Biochemist: The target is the ethyl tert-butyl ether degradation protein EthD.

Target sequence: MIKVTALYRWREGATFNHDYYHGEHMRIARAALQPLGLLRLESDRVLYPGEPRPGQVVALTNAFFGNLTQAQTAAKQTAAVLMADVPNYTNIAPESYIAQLNEHSLTTAA

Starting minibinder: SSDSASDFYFYIQMLYELRREAERLAKAGASEDAIEAAGERFKRLYPDHPEDVVRSFRILMDAALKRYQ

Modelled complex:
Amino acid sequence: MIKVTALYRWREGATFNHDYYHGEHMRIARAALQPLGLLRLESDRVLYPGEPRPGQVVALTNAFFGNLTQAQTAAKQTAAVLMADVPNYTNIAPESYIAQLNEHSLTTAA
Amino acid sequence: SSDSASDFYFYIQMLYELRREAERLAKAGASEDAIEAAGERFKRLYPDHPEDVVRSFRILMDAALKRYQ
């Protein structure tokens, strides 16, 4: 299984609208990616005891696909639509990663 | 960057440059002729993806124009 991640690091002068990101942006992302083999979609608000400092991750999305070809095709086909929406919730430039997921069962670790 | 994750990262970086220019043109109130000229320049800058450049720049440009109208 392949995971495509986009993450946002805080910086001086940054803004981030978490309600829009987890709401409308995820609706747009689901609609664009679902026809292209999306298996799961997650979005995170990173929790800190106080205000985030420059360099700390404040939010991220994980999108999951069955294989690398599907993930790359889906990301390339939807990237413009998704990137066009970014200014509606942040002035942060995201970092993107594509990775092989290695999942570990907890039921066998006992 | 011939085989895998490298092509993905270059493609994303290309789109980032397209969005930056789309935002600049929209803020400036650029004419449709200037927008078309920018699209043609990007096709020459990224010759491996000419149809993707045209489609993507239009998507990004339309969104930017909507935000700054």

All structures and outcomes discussed here are computed predictions rather than measurements.

The first candidate is I59H, in binder helix 3, where the isoleucine rests against target A80 and V81. Is it predicted to bind more tightly than the start, our initial reference?

Structural biologist: No, predicted binding is weaker. Histidine keeps target V81 but loses A80, and binder R19 slips off target P87. A polar ring probably suits this hydrophobic patch less well.

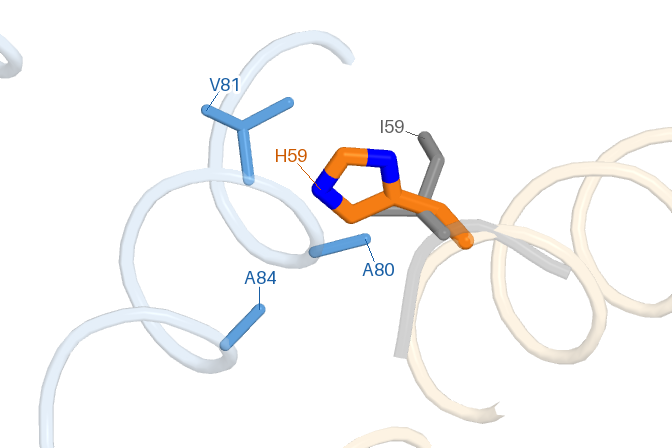
I59H beside target A80, V81 and A84, with the old side chain gray, the new one orange and target residues blue. These views use one predicted model apiece and draw its polar contacts as dashes; some don't hold up in repeat predictions, and the text doesn't count them.

Biochemist: Binder A5, in helix 1, only grazes target Q72. What is the consequence of A5T?

Structural biologist: Modelled binding is essentially unaltered, so the reference stands. Threonine brushes target L68 and Q72, apparently too lightly to matter.

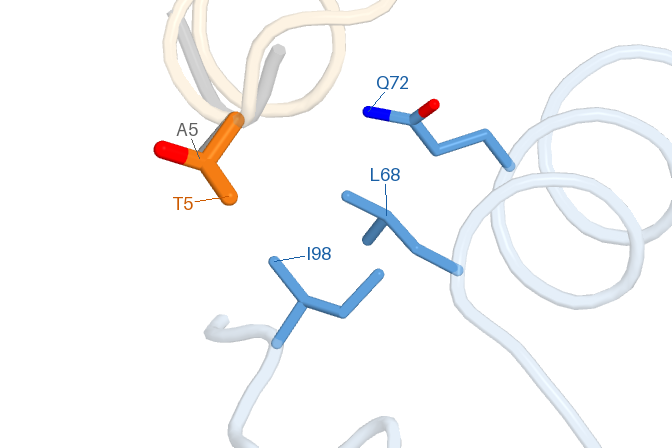
A5T with target L68, Q72 and I98.

Biochemist: Binder Y9, in helix 1, lies against target Y97 and hydrogen-bonds to the backbone of target I98. Would Y9P compromise the hold?

Structural biologist: Unlikely; the hold is predicted to tighten, and this becomes the reference. Proline makes no lasting target contact. Binder L15 gains target A80, while binder F8 and Y16 lose target I98 and P94, respectively. The binder may settle differently, but these contacts don't explain the gain.

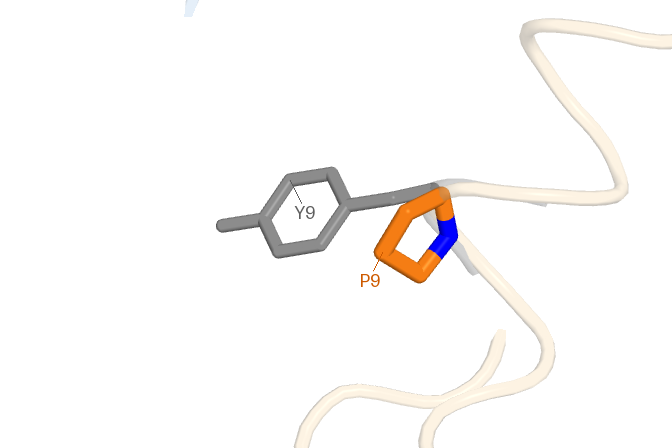
Y9P, with the old binder laid onto the new pose.

Biochemist: Binder S2 sits in a loop, without a consistent target partner. What's the outcome of S2A?

Structural biologist: No meaningful shift is predicted, and serine stays. Alanine finds no partner either, although binder F8 picks up target K76. The position seems too remote to contribute.

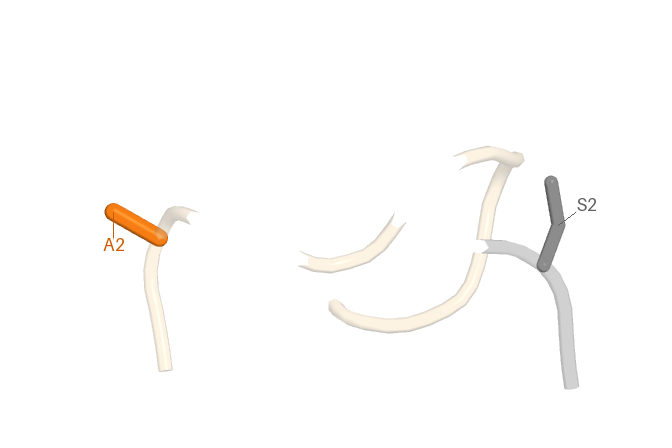
S2A, with the old binder superimposed on the new pose.

Biochemist: Binder L15, in helix 1, nestles against target A79, A80 and M83. Does L15Y improve complementarity?

Structural biologist: No, predicted binding worsens sharply. Tyrosine keeps target A79 and hydrogen-bonds to the K76 backbone, but gives up A80 and M83. Binder R19 gains target V86, and binder L60 gains target A80. The long ring probably fits poorly here, and the new contacts seem unable to compensate.

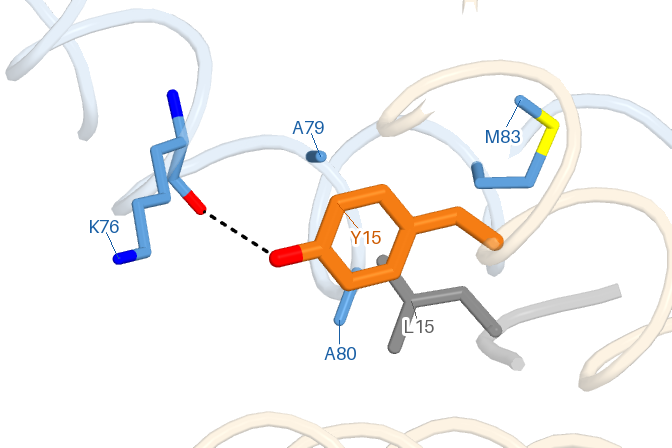
L15Y among target K76, A79, A80 and M83.

Biochemist: Binder R19, in helix 1, leans on target M83 and P87 and hydrogen-bonds to the M83 backbone. Is binding preserved, improved or reduced following R19P?

Structural biologist: Greatly reduced, by prediction, with no reliable placement of the binder. Proline lacks both arginine's reach and the backbone NH that a helix uses, so it may remove contacts and distort helix 1 at once.

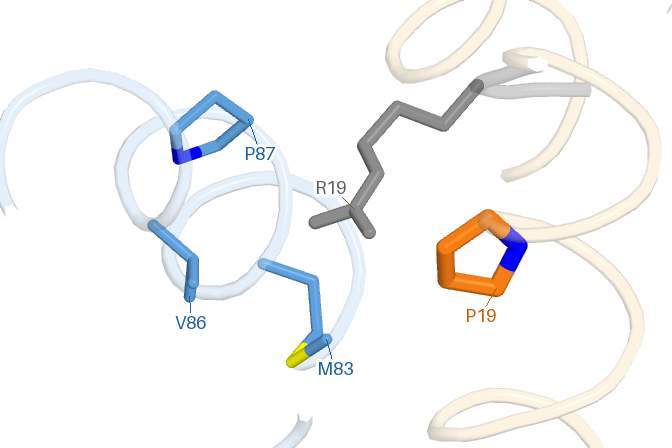
R19P with target M83, V86 and P87.

Biochemist: Binder D3, a loop residue, just skims target Q72. Does the D3T candidate bind more tightly than the reference?

Structural biologist: No, computed binding is essentially unchanged, and aspartate stays. Threonine has no persistent target contact, which suggests that the original touch contributes little.

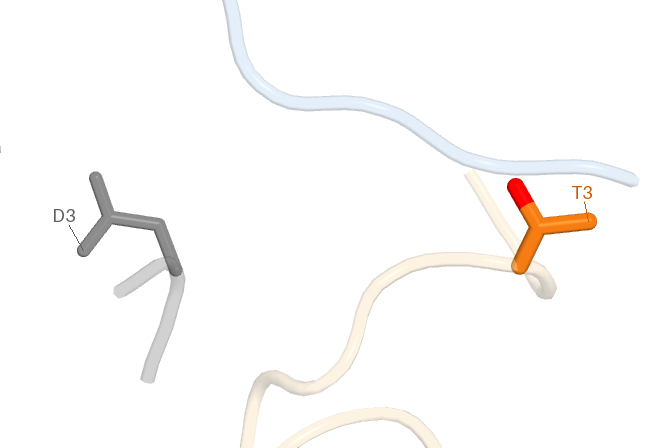
D3T, with the old binder overlaid on the new pose.

Biochemist: Back to binder L15, against target A79, A80 and M83. How would you summarise the effect of L15I?

Structural biologist: Enhanced binding is predicted, so L15I joins Y9P in the reference. Isoleucine retains target A79 and M83, though not A80. Binder F8 gains target S96 and I98, and binder Y11 hydrogen-bonds to the backbone of target K76. Meanwhile, binder R19 loses its hydrogen bond and binder A63 leaves target A84. Unlike tyrosine, this compact side chain preserves the M83 contact, and its different branching may seat the helix better.

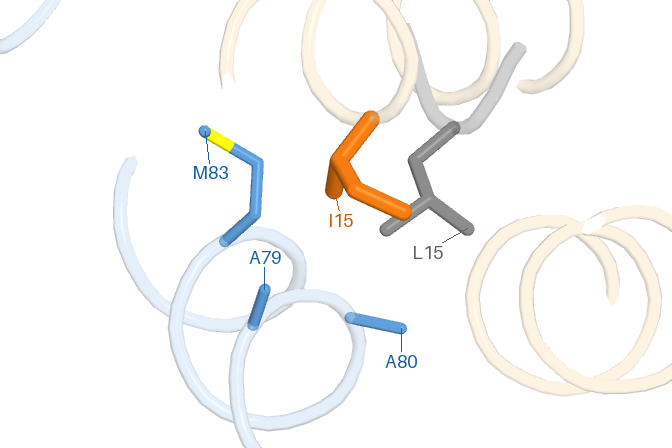
L15I against target A79, A80 and M83.

Biochemist: Binder S56, in helix 3, scarcely reaches target A80. Would S56D loosen the hold?

Structural biologist: Yes, it is predicted to loosen it severely. Aspartate presses on target A80. Binder I15 also gains A80 and binder R19 recovers its hydrogen bond, but binder Y11 loses its bond to target K76. The likely cost is stripping water from a charge beside a methyl group that cannot stabilise it.

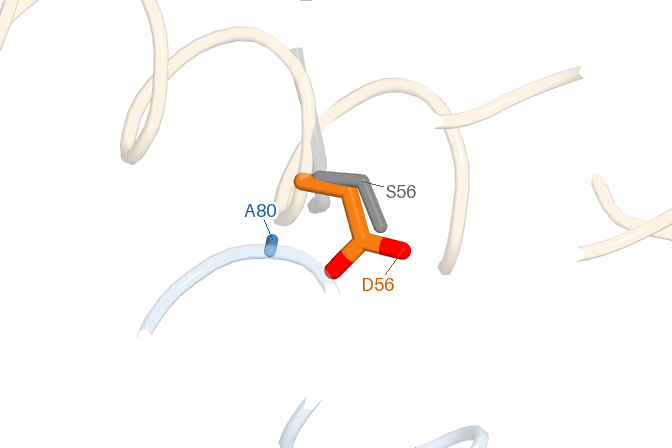
S56D next to target A80.

Biochemist: Along from that serine, binder L60 covers target A80, M83 and A84. What's the binding outcome of S56W+L60I?

Structural biologist: A large predicted reduction. Tryptophan lies on target A80, while isoleucine keeps A80 and A84 but misses M83. Binder I15 gains target A80, binder R19 regains its hydrogen bond, and binder F8 loses target I98. Crowding at 56 or poorer packing at 60 could be responsible; this candidate cannot separate them.

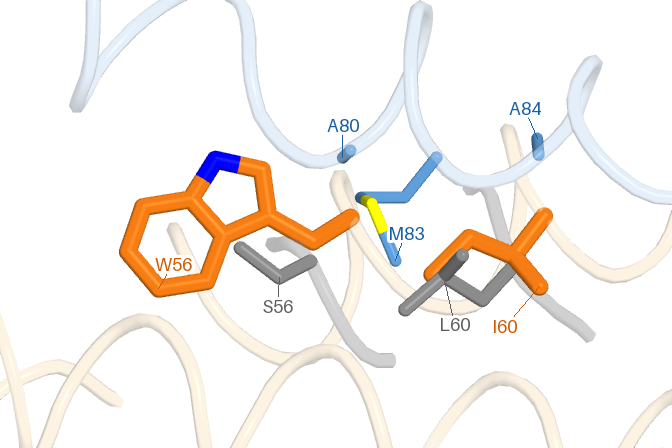
S56W+L60I with target A80, M83 and A84.

Biochemist: Binder I12, in helix 1, contacts target S96, and binder L60 has those same partners, A80, M83 and A84. Does I12Q+L60E improve the fit?

Structural biologist: No, modelled binding is far worse, and no trustworthy bound arrangement emerges. Both replacements put polar groups in place of hydrophobic contacts. Burying glutamate could be especially costly, but neither can be blamed alone.

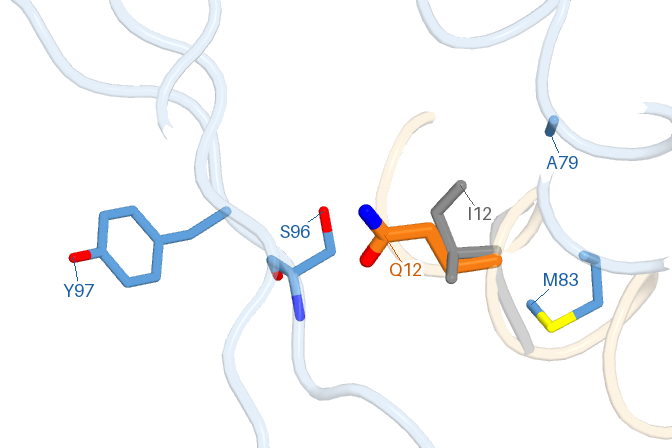
I12Q near target A79, M83, S96 and Y97, with the variant laid onto the earlier design's pose.

Biochemist: Binder A5 now lightly touches target L68 and Q72. Does A5D preserve, improve or reduce binding?

Structural biologist: Predicted binding is preserved, and the reference keeps alanine. Aspartate rests on target L68 to no evident benefit. With threonine also tolerated, this looks like a permissive edge position.

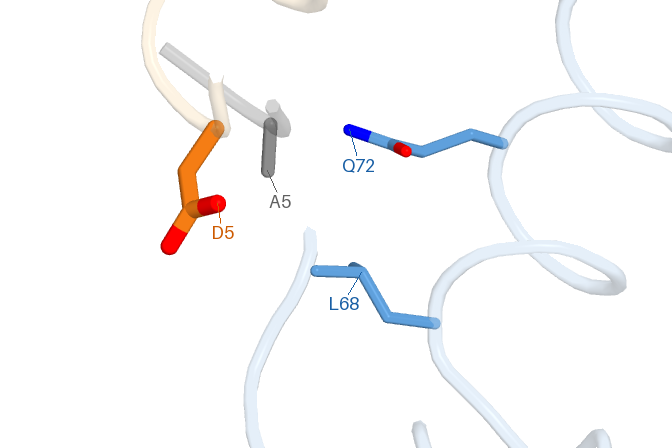
A5D beside target L68 and Q72.

Biochemist: Binder I12 meets target S96, and binder R19 lies across target M83 and P87. Does I12M+R19F bind more tightly than the reference?

Structural biologist: Yes, it is predicted to bind more tightly, and both replacements carry forward. Methionine contacts target A79 instead of S96, while phenylalanine keeps M83 and P87. A flexible chain may fit well at 12, and an aromatic ring may cover nonpolar surface better than arginine, but their separate contributions are unknown.

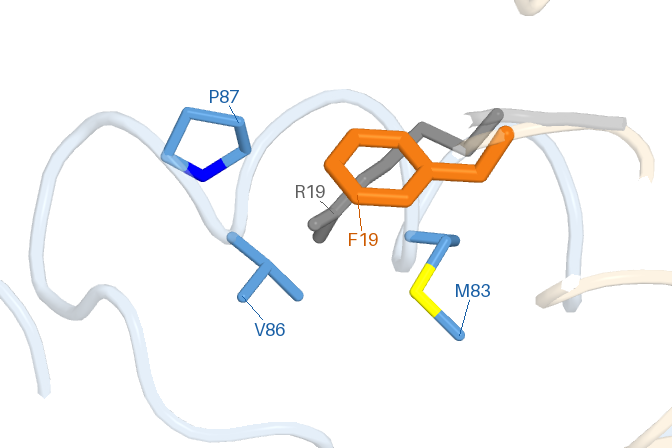
R19F with target M83, V86 and P87.

Biochemist: Binder L60 still sits over target A80, M83 and A84. What is the consequence of L60Y?

Structural biologist: Much reduced binding is expected, and the binder's position becomes uncertain. Tyrosine is probably too bulky for a spot so close to the target helix.

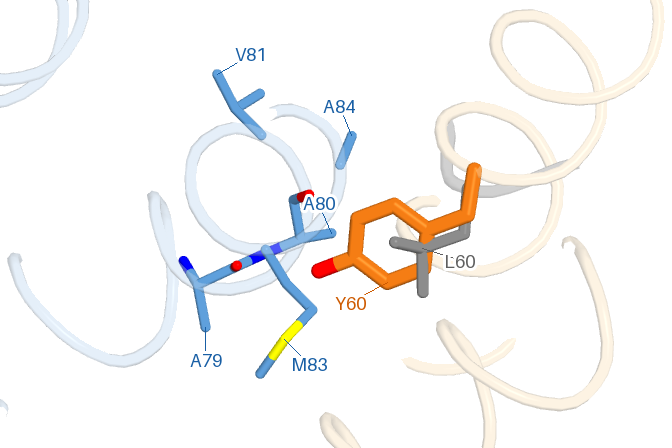
L60Y by target A79, A80, V81, M83 and A84, with the variant placed on the earlier design's pose.

Biochemist: Binder I59 contacts target A80 and V81. Would I59V compromise the hold?

Structural biologist: Unlikely; the modelled hold stays about the same, and isoleucine remains. Valine keeps both contacts, which histidine does not, so a branched aliphatic side chain seems sufficient even when shorter.

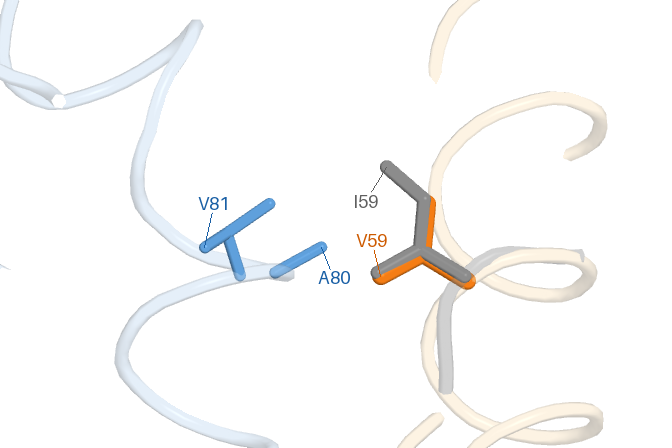
I59V against target A80 and V81.

Biochemist: Binder Y11, in helix 1, lies along target K76 and hydrogen-bonds to its backbone. What's the outcome of Y11E?

Structural biologist: A steep drop in predicted binding. Glutamate hardly reaches K76, and the hydrogen bond disappears. That target lysine also exchanges its salt bridge with binder D7 for one with binder D52. An opposite charge apparently cannot substitute for tyrosine's broad ring and hydroxyl donor.

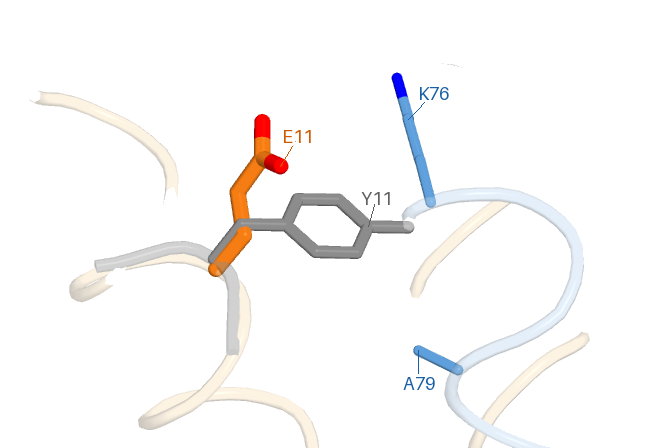
Y11E with target K76 and A79.

Biochemist: Which design comes out best overall?

Structural biologist: The one carrying Y9P+I12M+L15I+F19's parent replacement, R19F. It is predicted to bind far better than the start, with a confidently modelled interface.

Its sequence: SSDSASDFPFYMQMIYELFREAERLAKAGASEDAIEAAGERFKRLYPDHPEDVVRSFRILMDAALKRYQ

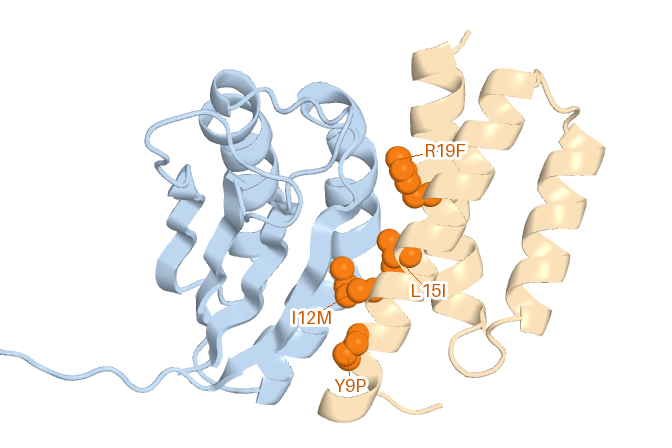
The whole final complex, with the target pale blue, the binder pale orange and side chains that differ from the start as orange spheres.

Biochemist: What does this target want from a binder?

Structural biologist: The predictions favor closely fitted hydrophobic coverage of the target's helical surface from A79 to P87. On binder helix 1, that means isoleucine at 15 against target A79 and M83, with methionine at 12 and phenylalanine at 19, supported only as a pair. On helix 3, it means isoleucine or valine at 59 and leucine at 60. Target K76 is best served by binder Y11, alongside a salt bridge from binder D7. Proline is favored at binder position 9, for unclear reasons.

Binder F8 and Y16 extend aromatic packing to the target's strand residues, and binder R55 and R67 hydrogen-bond to the backbones of target Q77 and A84, though no candidate tests these positions.

In the binder, the predictions argue against tyrosine at 15 or 60, proline at 19, histidine at 59, glutamate at 11 and aspartate at 56, where small serine remains the safest choice. They also disfavor the pairs S56W+L60I and I12Q+L60E.